Biochemist: The target is a GYD domain superfamily protein from unclassified Chloroflexota.

Target sequence: MAIYILLGTLTDEGAENLRVNPDWIGELNRDLEVMGVKMLSQYAVLGPYDIVSLIEAPDNKSVIRVSTELTLRGSLKITTLPAMPIEEYLATLR

Starting antibody Fv: VH: QVQLQQPGTDLVKPGASVKLSCKASGYSITNNYIHWVKQRPGQGLEWIGNIKAYKGELNQNEKFKNKATLTVDKSSSTAYMHLSSLTSEDSAVYYCAIERLAILYWGQGTTLTVSS VL: DIVMTQSQKFMSTSVGDRVSVTCKASQNIGYRLAWYQQKPGQSPKALIYSADLRLSGVPDRFTGSGSGTDFTLTISDVQSEDLTEYFCEQYLSLPYTFGGGTKLEIK

This is the structural model for those sequences.
């Protein structure tokens, strides 16, 4: 299992879906869990992105394929950052 | 969990039309494709088409373009398939399925019997 | 249309065995293949998507493999509830198409 940060931008379709169905994000998160992605935390944000999600997933292959399906749905555009806890990074310097 | 409710059976006469329903609960249908699939007894599965309520996106298998018409009613969260000019070849189980991130979640199917 | 072929319509096996169900696409579909299980009188249930990614809640004895045109669903340590029918599906291009199905039967 590895840590990833998903930087999401709502498309016009995604924004409309939120307007008519505020529970849409929760539905999406449940779908991601069925596909093997664990949602660790999630934030609505200001700036060049709309939703930031911290996730845990088995490997890059699973994240790429899940991100592909999110993009094909047409509601979100996703930029994915592989990540590690800062303490783990610092440990590599010692 | 997603639940797609379909009537269990429908009996119709040749030459008639029928409108099969597929009611979603637990998930929004606005931003998800609803698929329709035909299965004749002892035979494989045949994709009829799909529809997404957002901007009325519709894709149909060319083989069914003159047989099946797909619609969706967002207010009732119900998808419909209208089958016209029924013959015995249309006797089958018809499934609806909701697509969630490339995965199909199937209703229980409607067994349509076309018989005089 | 992309033709999906499951050449073995029936396969005999025993509880505890390892069995492999094959699926061949008429053209390269990459990884855009799913496996479904259908028990008698029930609707299909998804097991595998993207050729080899097992859905949450699906037993780990189910394994998908392959890409391009040749795909395999392997069931290790077959259980009695696994003796049912399996379909592959391509979802690369419209119309989406299914394999003809493979029914696992008791030996």
């Amino acid at each position: 299992m590895a840590i990833y940060i998903l930087l999401g931008t709502l498309t016009d379709e995604g924004a409309e879906n939120l307007r008519v169905n505020p529970d849409w994000i929760g539905e999406l998160n449940r779908d991601l869990e069925v596909m093997g992605v664990k949602m660790l935390s999630q934030y609505a944000v200001l700036g060049p992105y709309d939703i930031v999600s911290l996730i845990e997933a088995p490997d890059n292959k699973s994240v790429i394929r899940v991100s592909t399906e999110l993009t094909l749905r047409g509601s979100l555009k996703i930029t994915t950052l592989p990540a590690m806890p800062i303490e783990e990074y610092l440990a590599t310097l010692r | 969990q997603v639940q797609l409710q379909q009537p269990g059976t429908d009996l119709v006469k040749p030459g008639a039309s029928v409108k099969l329903s597929c009611k979603a609960s637990g998930y929004s249908i606005t931003n998800n494709y609803i698929h329709w699939v035909k299965q004749r007894p002892g035979q494989g599965l045949e994709w009829i088409g799909n529809i997404k309520a957002y901007k009325g996106e519709l894709n149909q298998n060319e083989k069914f373009k003159n047989k099946a018409t797909l619609t969706v009613d967002k207010s009732s969260s119900t998808a419909y398939m209208h089958l016209s000019s029924l013959t015995s070849e249309d006797s089958a189980v018809y499934y609806c399925a909701i697509e969630r991130l490339a995965i199909l979640y199937w209703g229980q199917g409607t067994t349509l019997t076309v018989s005089s | 249309d992309i033709v999906m072929t499951q050449s073995q319509k029936f396969m005999s096996t025993s509880v505890g065995d390892r069995v492999s169900v094959t699926c061949k696409a008429s053209q390269n579909i990459g990884y855009r293949l799913a496996w479904y299980q259908q028990k008698p009188g029930q609707s299909p249930k998804a097991l595998i998507y993207s050729a080899d990614l097992r859905l949450s809640g699906v037993p780990d004895r189910f394994t998908g493999s392959g890409s391009g045109t040749d795909f395999t669903l392997t069931i290790s340590d077959v259980q009695s509830e696994d003796l049912t029918e399996y379909f592959c599906e391509q979802y690369l291009s419209l119309p989406y198409t299914f394999g003809g199905g493979t029914k696992l039967e008791i030996k």

Structural biologist: All structures and binding effects here are computed, and would need experiments to confirm them.

Biochemist: Numbering sequentially along each chain, the first mutant is VL D52S. What does Asp52 touch?

Structural biologist: It forms salt bridges with target Lys61 and Arg65. The mutant ranks lower. Serine only hydrogen-bonds to Arg65, so this basic patch probably prefers a negative charge.

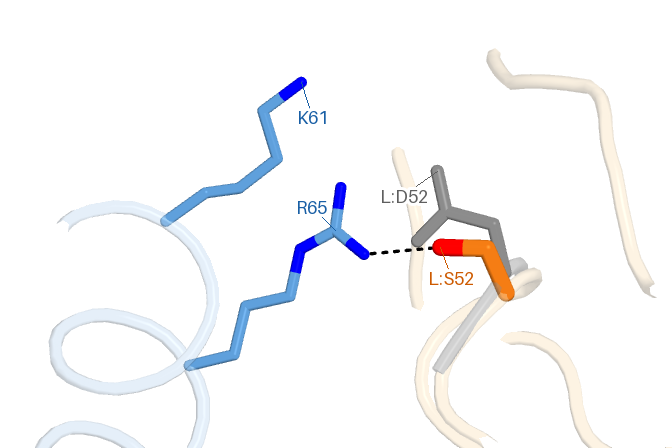
VL D52S beside Lys61 and Arg65, with the old side chain gray, the new one orange and target residues blue. In every panel, a dashed line is a polar contact in that particular model; the text follows the consensus of the predictions, so the two can differ.

Biochemist: And VH N31L?

Structural biologist: Asn31 rests against target Asn17. The change is predicted to stabilize the complex. Leucine also reaches target Val20 and Trp24, and covering that hydrophobic surface likely outweighs a lost salt bridge from VH Lys52. This becomes the parent.

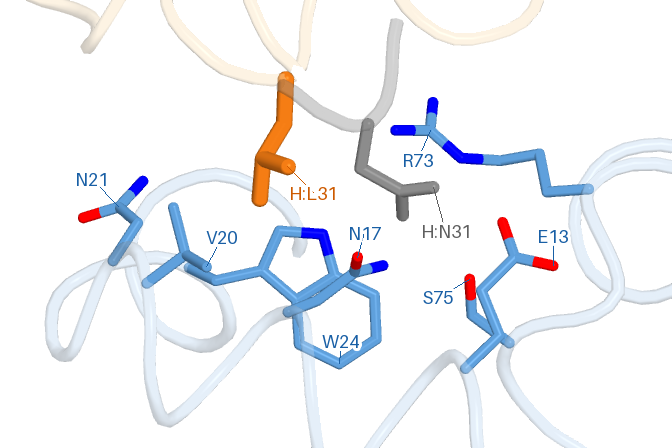
VH N31L, with target residues including Asn17, Val20 and Trp24.

Biochemist: What about VH Y27W/S28K/R100Q?

Structural biologist: Tyr27 and Arg100 both contact target Glu27 and Asp31, Arg100 through salt bridges, while Ser28 makes a backbone hydrogen bond with Glu27. The mutant ranks far worse. Trp27 loses Asp31, Gln100 keeps it without a salt bridge, and Lys28 pairs with target Asp23. VH Leu31 also leaves target Val20, suggesting a displaced loop, but no single change can be blamed.

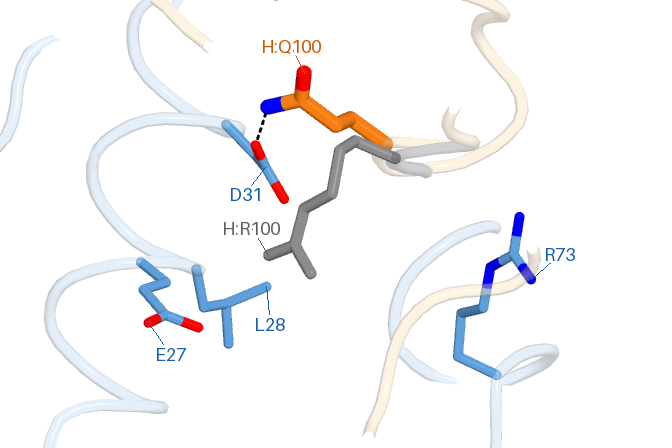
VH R100Q near target Glu27, Asp31 and Arg73.

Biochemist: How does VL L53H fare?

Structural biologist: Leu53 lies against target Ser62 and Arg65. Histidine is expected to reduce affinity sharply. It keeps those contacts and hydrogen-bonds to Arg65, while VL Ser50 loses a hydrogen bond to that arginine. That exchange hardly explains so large a drop.

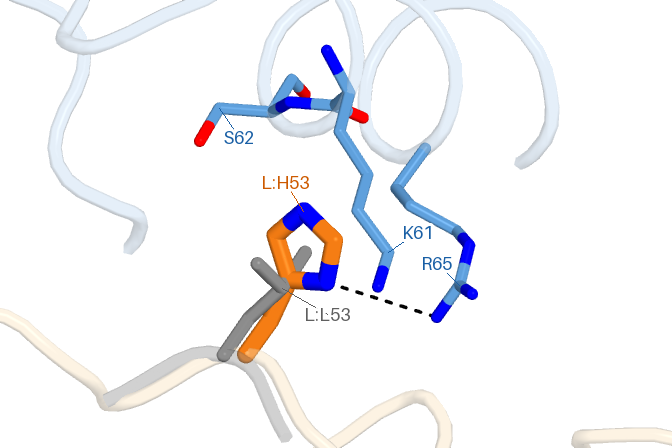
VL L53H beside target Ser62 and Arg65.

Biochemist: Next is VH T30V/R100L/A102V.

Structural biologist: Thr30 touches target Val20, and Ala102 grazes target Glu69. Arg100 pairs with target Glu27 and Asp31, but lies near the like-charged Arg73. The mutant ranks higher and becomes the parent. Val30 only brushes Val20, Leu100 rests against Asp31, and Val102 meets target Met35 and Glu69. Better nonpolar packing and less repulsion may repay the lost salt bridges, though the credit is shared.

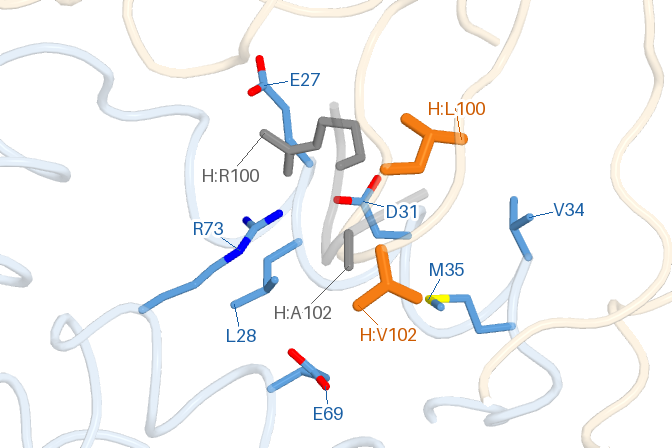
VH R100L/A102V, with target residues including Asp31, Met35, Glu69 and Arg73.

Biochemist: And VH Y27Q/E99M with VL D52R?

Structural biologist: Tyr27 now lies along target Glu27, Arg30 and Asp31. Glu99 skims target Arg73, and Asp52 pairs with target Lys61 and Arg65. The combination is predicted to be very harmful, and yields no reliable binding mode from which to read contacts. Losing the ring and pointing arginine at a basic patch are both plausible causes.

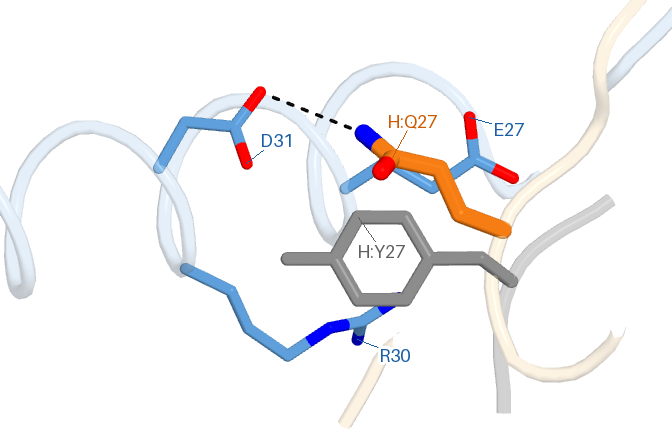
VH Y27Q near target Glu27, Arg30 and Asp31.

Biochemist: What happens with VH E99Q/L100R/V102A?

Structural biologist: Glu99 is marginal, Leu100 touches target Asp31, and Val102 touches target Met35 and Glu69. This ranks far lower. Gln99 has no stable contact, Ala102 loses Met35, and Arg100 regains its salt bridges along with its closeness to target Arg73. The binder shifts, and VH Gly26 and Tyr27 leave target Arg30. Salt bridges apparently cannot make up for the lost fit.

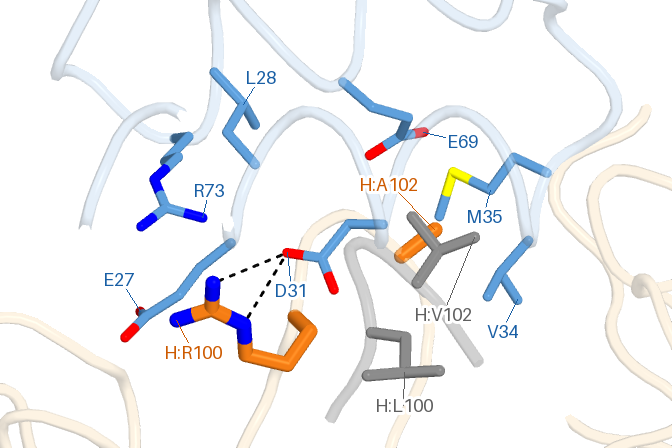
VH L100R/V102A, with target residues including Glu27, Asp31, Met35 and Arg73.

Biochemist: Now VH L31M with VL Y49H/S56L.

Structural biologist: Leu31 touches target Asn17, Val20, Asn21 and Trp24. The framework residue Tyr49 meets target Met35 and Val66, and Ser56 shares a backbone hydrogen bond with target Val34. The mutant is predicted to destabilize the complex. Leu56 adds target Glu33, but Met31 loses Asn21 and Trp24, and His49 loses Val66. Those losses may together outweigh the gain.

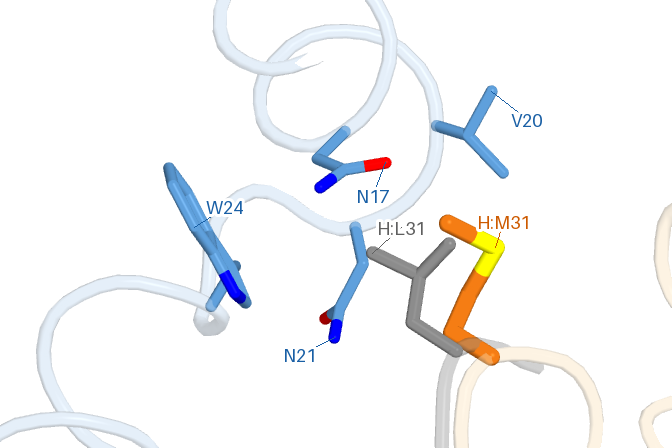
VH L31M beside target Asn17, Val20, Asn21 and Trp24.

Biochemist: What about VH E99Q alone?

Structural biologist: Glu99 has just its glancing contact with target Arg73. The change is predicted to be harmless but no improvement, so the parent stays. Glutamine makes no lasting contact. This suggests that the earlier E99Q/L100R/V102A mutant suffers mainly from its other changes.

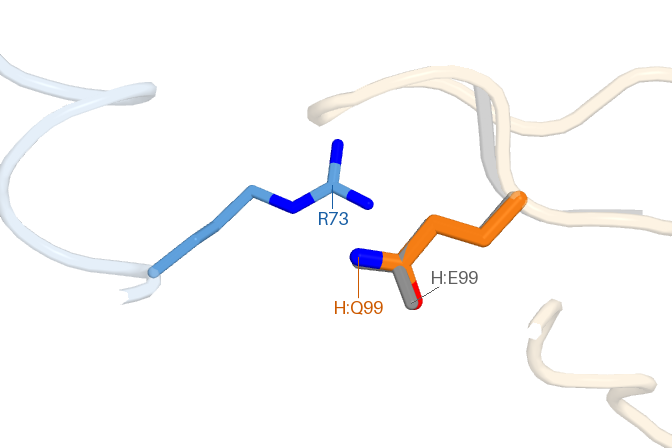
VH E99Q near target Arg73.

Biochemist: And VH G56N?

Structural biologist: Gly56 has no consistent contact with the target. The mutant ranks about level with the parent, which is kept. Asparagine finds no partner either, so the position seems to lie outside the interface.

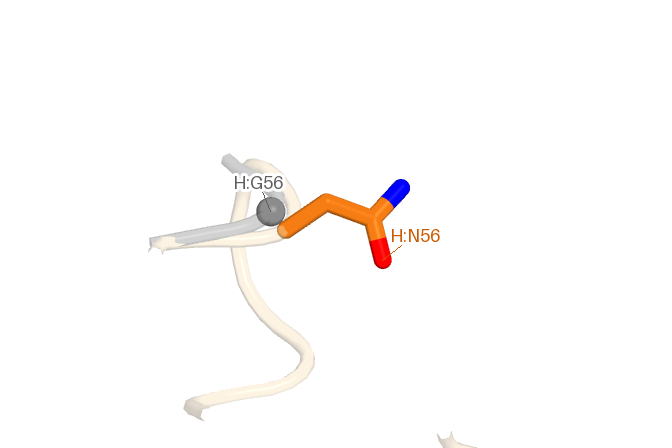
VH G56N, with no target residue close enough to be drawn.

Biochemist: What does VL L55S do?

Structural biologist: Leu55 sits against target Val34. Serine is expected to reduce affinity. It hardly reaches Val34, while VL Tyr49 loses target Val66 and VL Ser50 loses a hydrogen bond to target Arg65. Leucine probably both covers the valine and supports its neighbours.

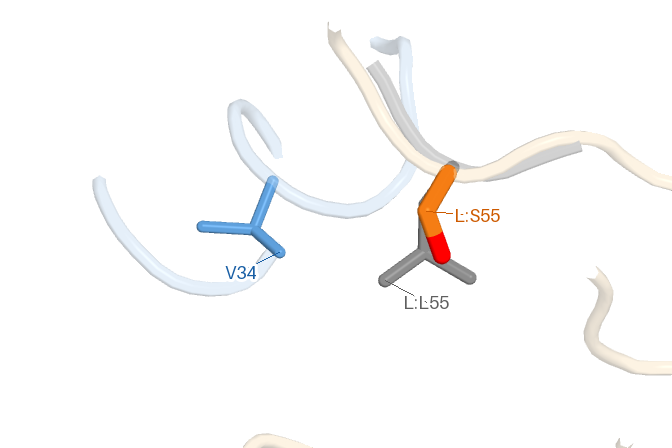
VL L55S beside target Val34.

Biochemist: Then VH N32W/Y54L with VL Y31M?

Structural biologist: Asn32 hydrogen-bonds to target Glu27. Tyr54 hydrogen-bonds to target Glu16 and touches target Val20, while VL Tyr31 leans on target Arg65. The mutant ranks much worse. Trp32 adds target Trp24 and Leu28, but Leu54 loses Glu16, Met31 scarcely reaches Arg65, and VH Tyr27 loses target Asp31. The bulky tryptophan may displace its loop, though either tyrosine's removal could also matter.

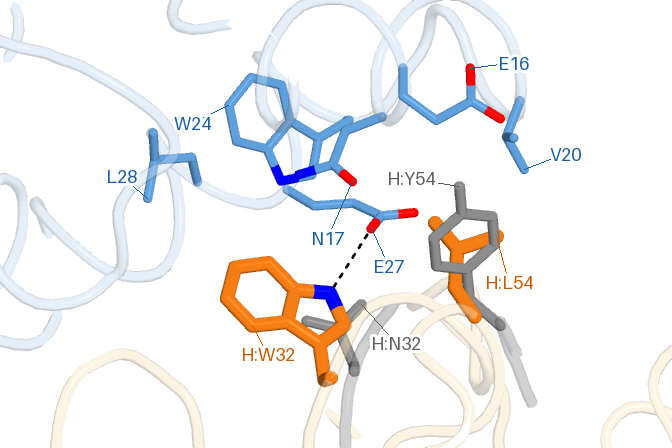
VH N32W/Y54L, with target residues including Glu16, Val20, Trp24 and Glu27.

Biochemist: And VH Y54E?

Structural biologist: Tyr54 bridges target Glu16 and Val20. The change is predicted to be harmful. Glutamate gives up both contacts and brings a negative charge close to Glu16, which probably repels it. VH Leu31 also slips off Val20.

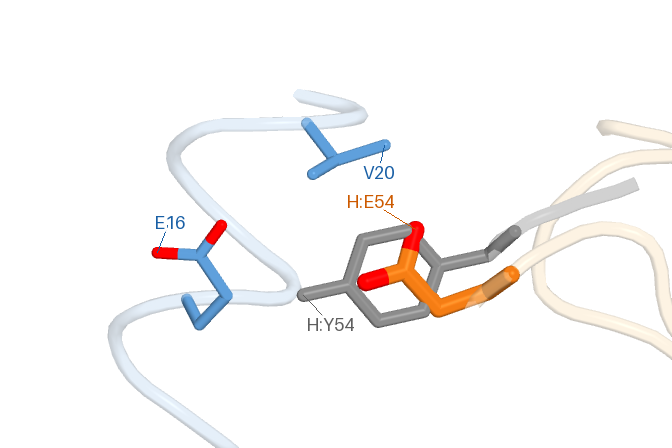
VH Y54E near target Glu16 and Val20.

Biochemist: How about VH Y27W by itself?

Structural biologist: Tyr27 hydrogen-bonds to target Asp31 and the backbone of target Glu27, and lies against both and target Arg30. The mutant ranks lower. Tryptophan still touches Glu27 and Arg30 but makes neither hydrogen bond, and new contacts elsewhere do not compensate. The site seems to suit tyrosine's size and hydroxyl.

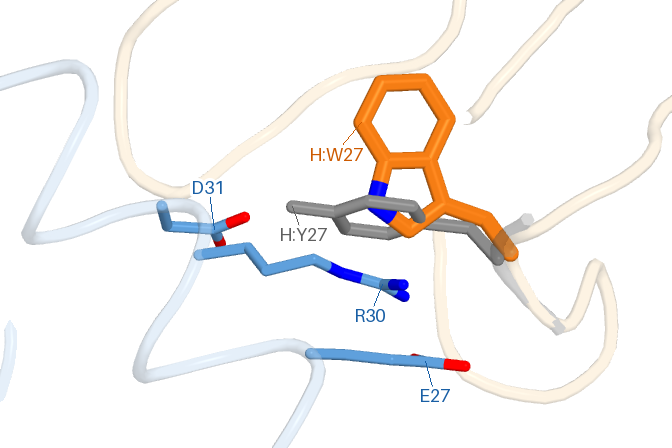
VH Y27W beside target Glu27, Arg30 and Asp31.

Biochemist: Consider VL Y49F/S50G/D52N.

Structural biologist: Tyr49 hydrogen-bonds to the backbone of target Met35 and touches target Val66. Ser50 hydrogen-bonds to target Arg65, and Asp52 pairs with that arginine and target Lys61. These changes are predicted to destabilize the complex greatly. Phe49 retains only packing with Met35, Gly50 only a backbone bond to Arg65, and Asn52 a hydrogen bond in place of salt bridges. The polar losses likely add up.

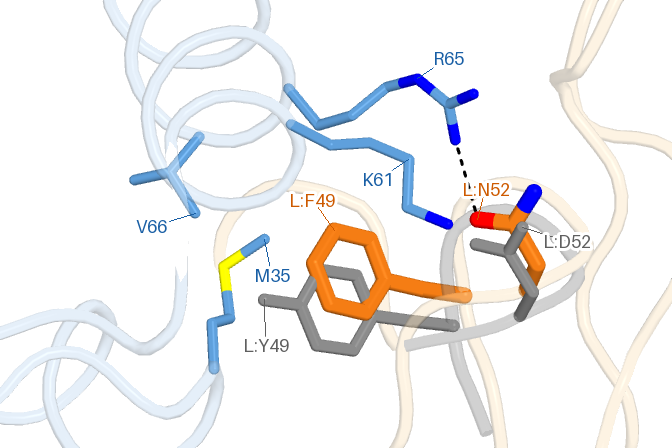
VL Y49F/D52N near target Met35, Lys61, Arg65 and Val66.

Biochemist: And VH L31P?

Structural biologist: Leu31 spans target Asn17, Val20, Asn21 and Trp24. Proline ranks far lower. It gains a backbone hydrogen bond with target Arg73 but loses Val20 and Asn21, while VH Tyr27 and Asn32 lose hydrogen bonds to target Glu27. Its rigid ring probably reshapes the loop.

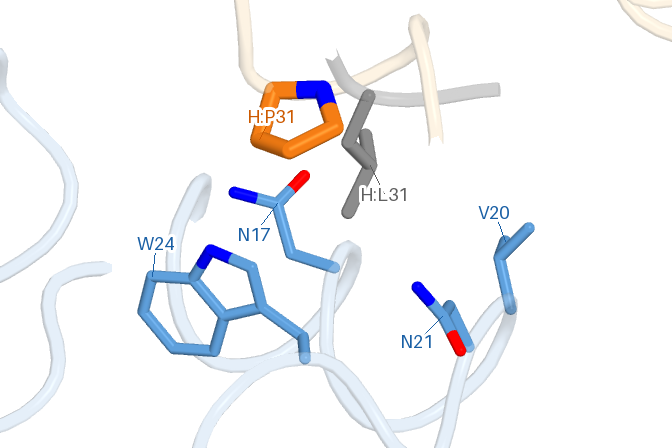
VH L31P beside target Asn17, Val20, Asn21 and Trp24.

Biochemist: Which design comes out best overall?

Structural biologist: The one carrying VH T30V/N31L/R100L/A102V. It ranks far higher than the start, and its interface is predicted with confidence.

Final sequences: VH: QVQLQQPGTDLVKPGASVKLSCKASGYSIVLNYIHWVKQRPGQGLEWIGNIKAYKGELNQNEKFKNKATLTVDKSSSTAYMHLSSLTSEDSAVYYCAIELLVILYWGQGTTLTVSS VL: DIVMTQSQKFMSTSVGDRVSVTCKASQNIGYRLAWYQQKPGQSPKALIYSADLRLSGVPDRFTGSGSGTDFTLTISDVQSEDLTEYFCEQYLSLPYTFGGGTKLEIK

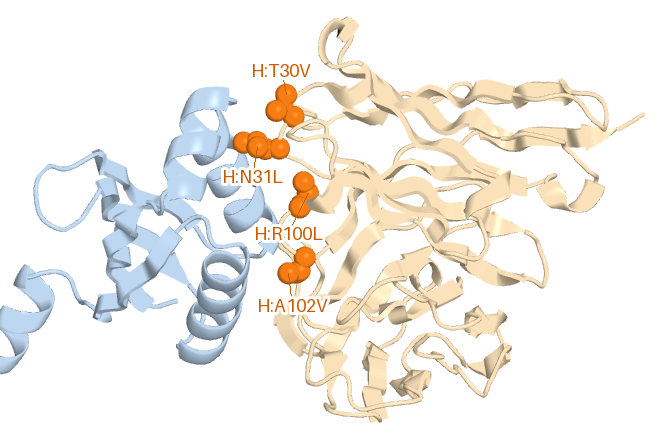
The final complex, with the target pale blue, the binder pale orange and side chains that differ from the start as orange spheres.

Biochemist: So what does this target want from a binder?

Structural biologist: The predictions favor aliphatic side chains over its exposed nonpolar surface: leucine at VH 31 for target Val20 and Trp24, and at VL 55 for target Val34. They also favor VH Leu100 and Val102, tested only in combination, around the unchanged Leu101 that meets target Met35, Glu69, Leu70 and Arg73.

Tyrosines that both pack and hydrogen-bond are preferred at VH 27, for target Glu27 and Asp31, and VH 54, for target Glu16. The same probably holds for VL Tyr49 at target Met35. Target Lys61 and Arg65 call for a negative charge at VL 52, with VL Ser50 and Leu53 alongside.

The predictions argue against an acid facing target Glu16, removing the charge at VL 52, histidine at VL 53, tryptophan at VH 27 and proline at VH 31. VH 56 and 99 tolerate the mild polar changes tested, but gain nothing from them.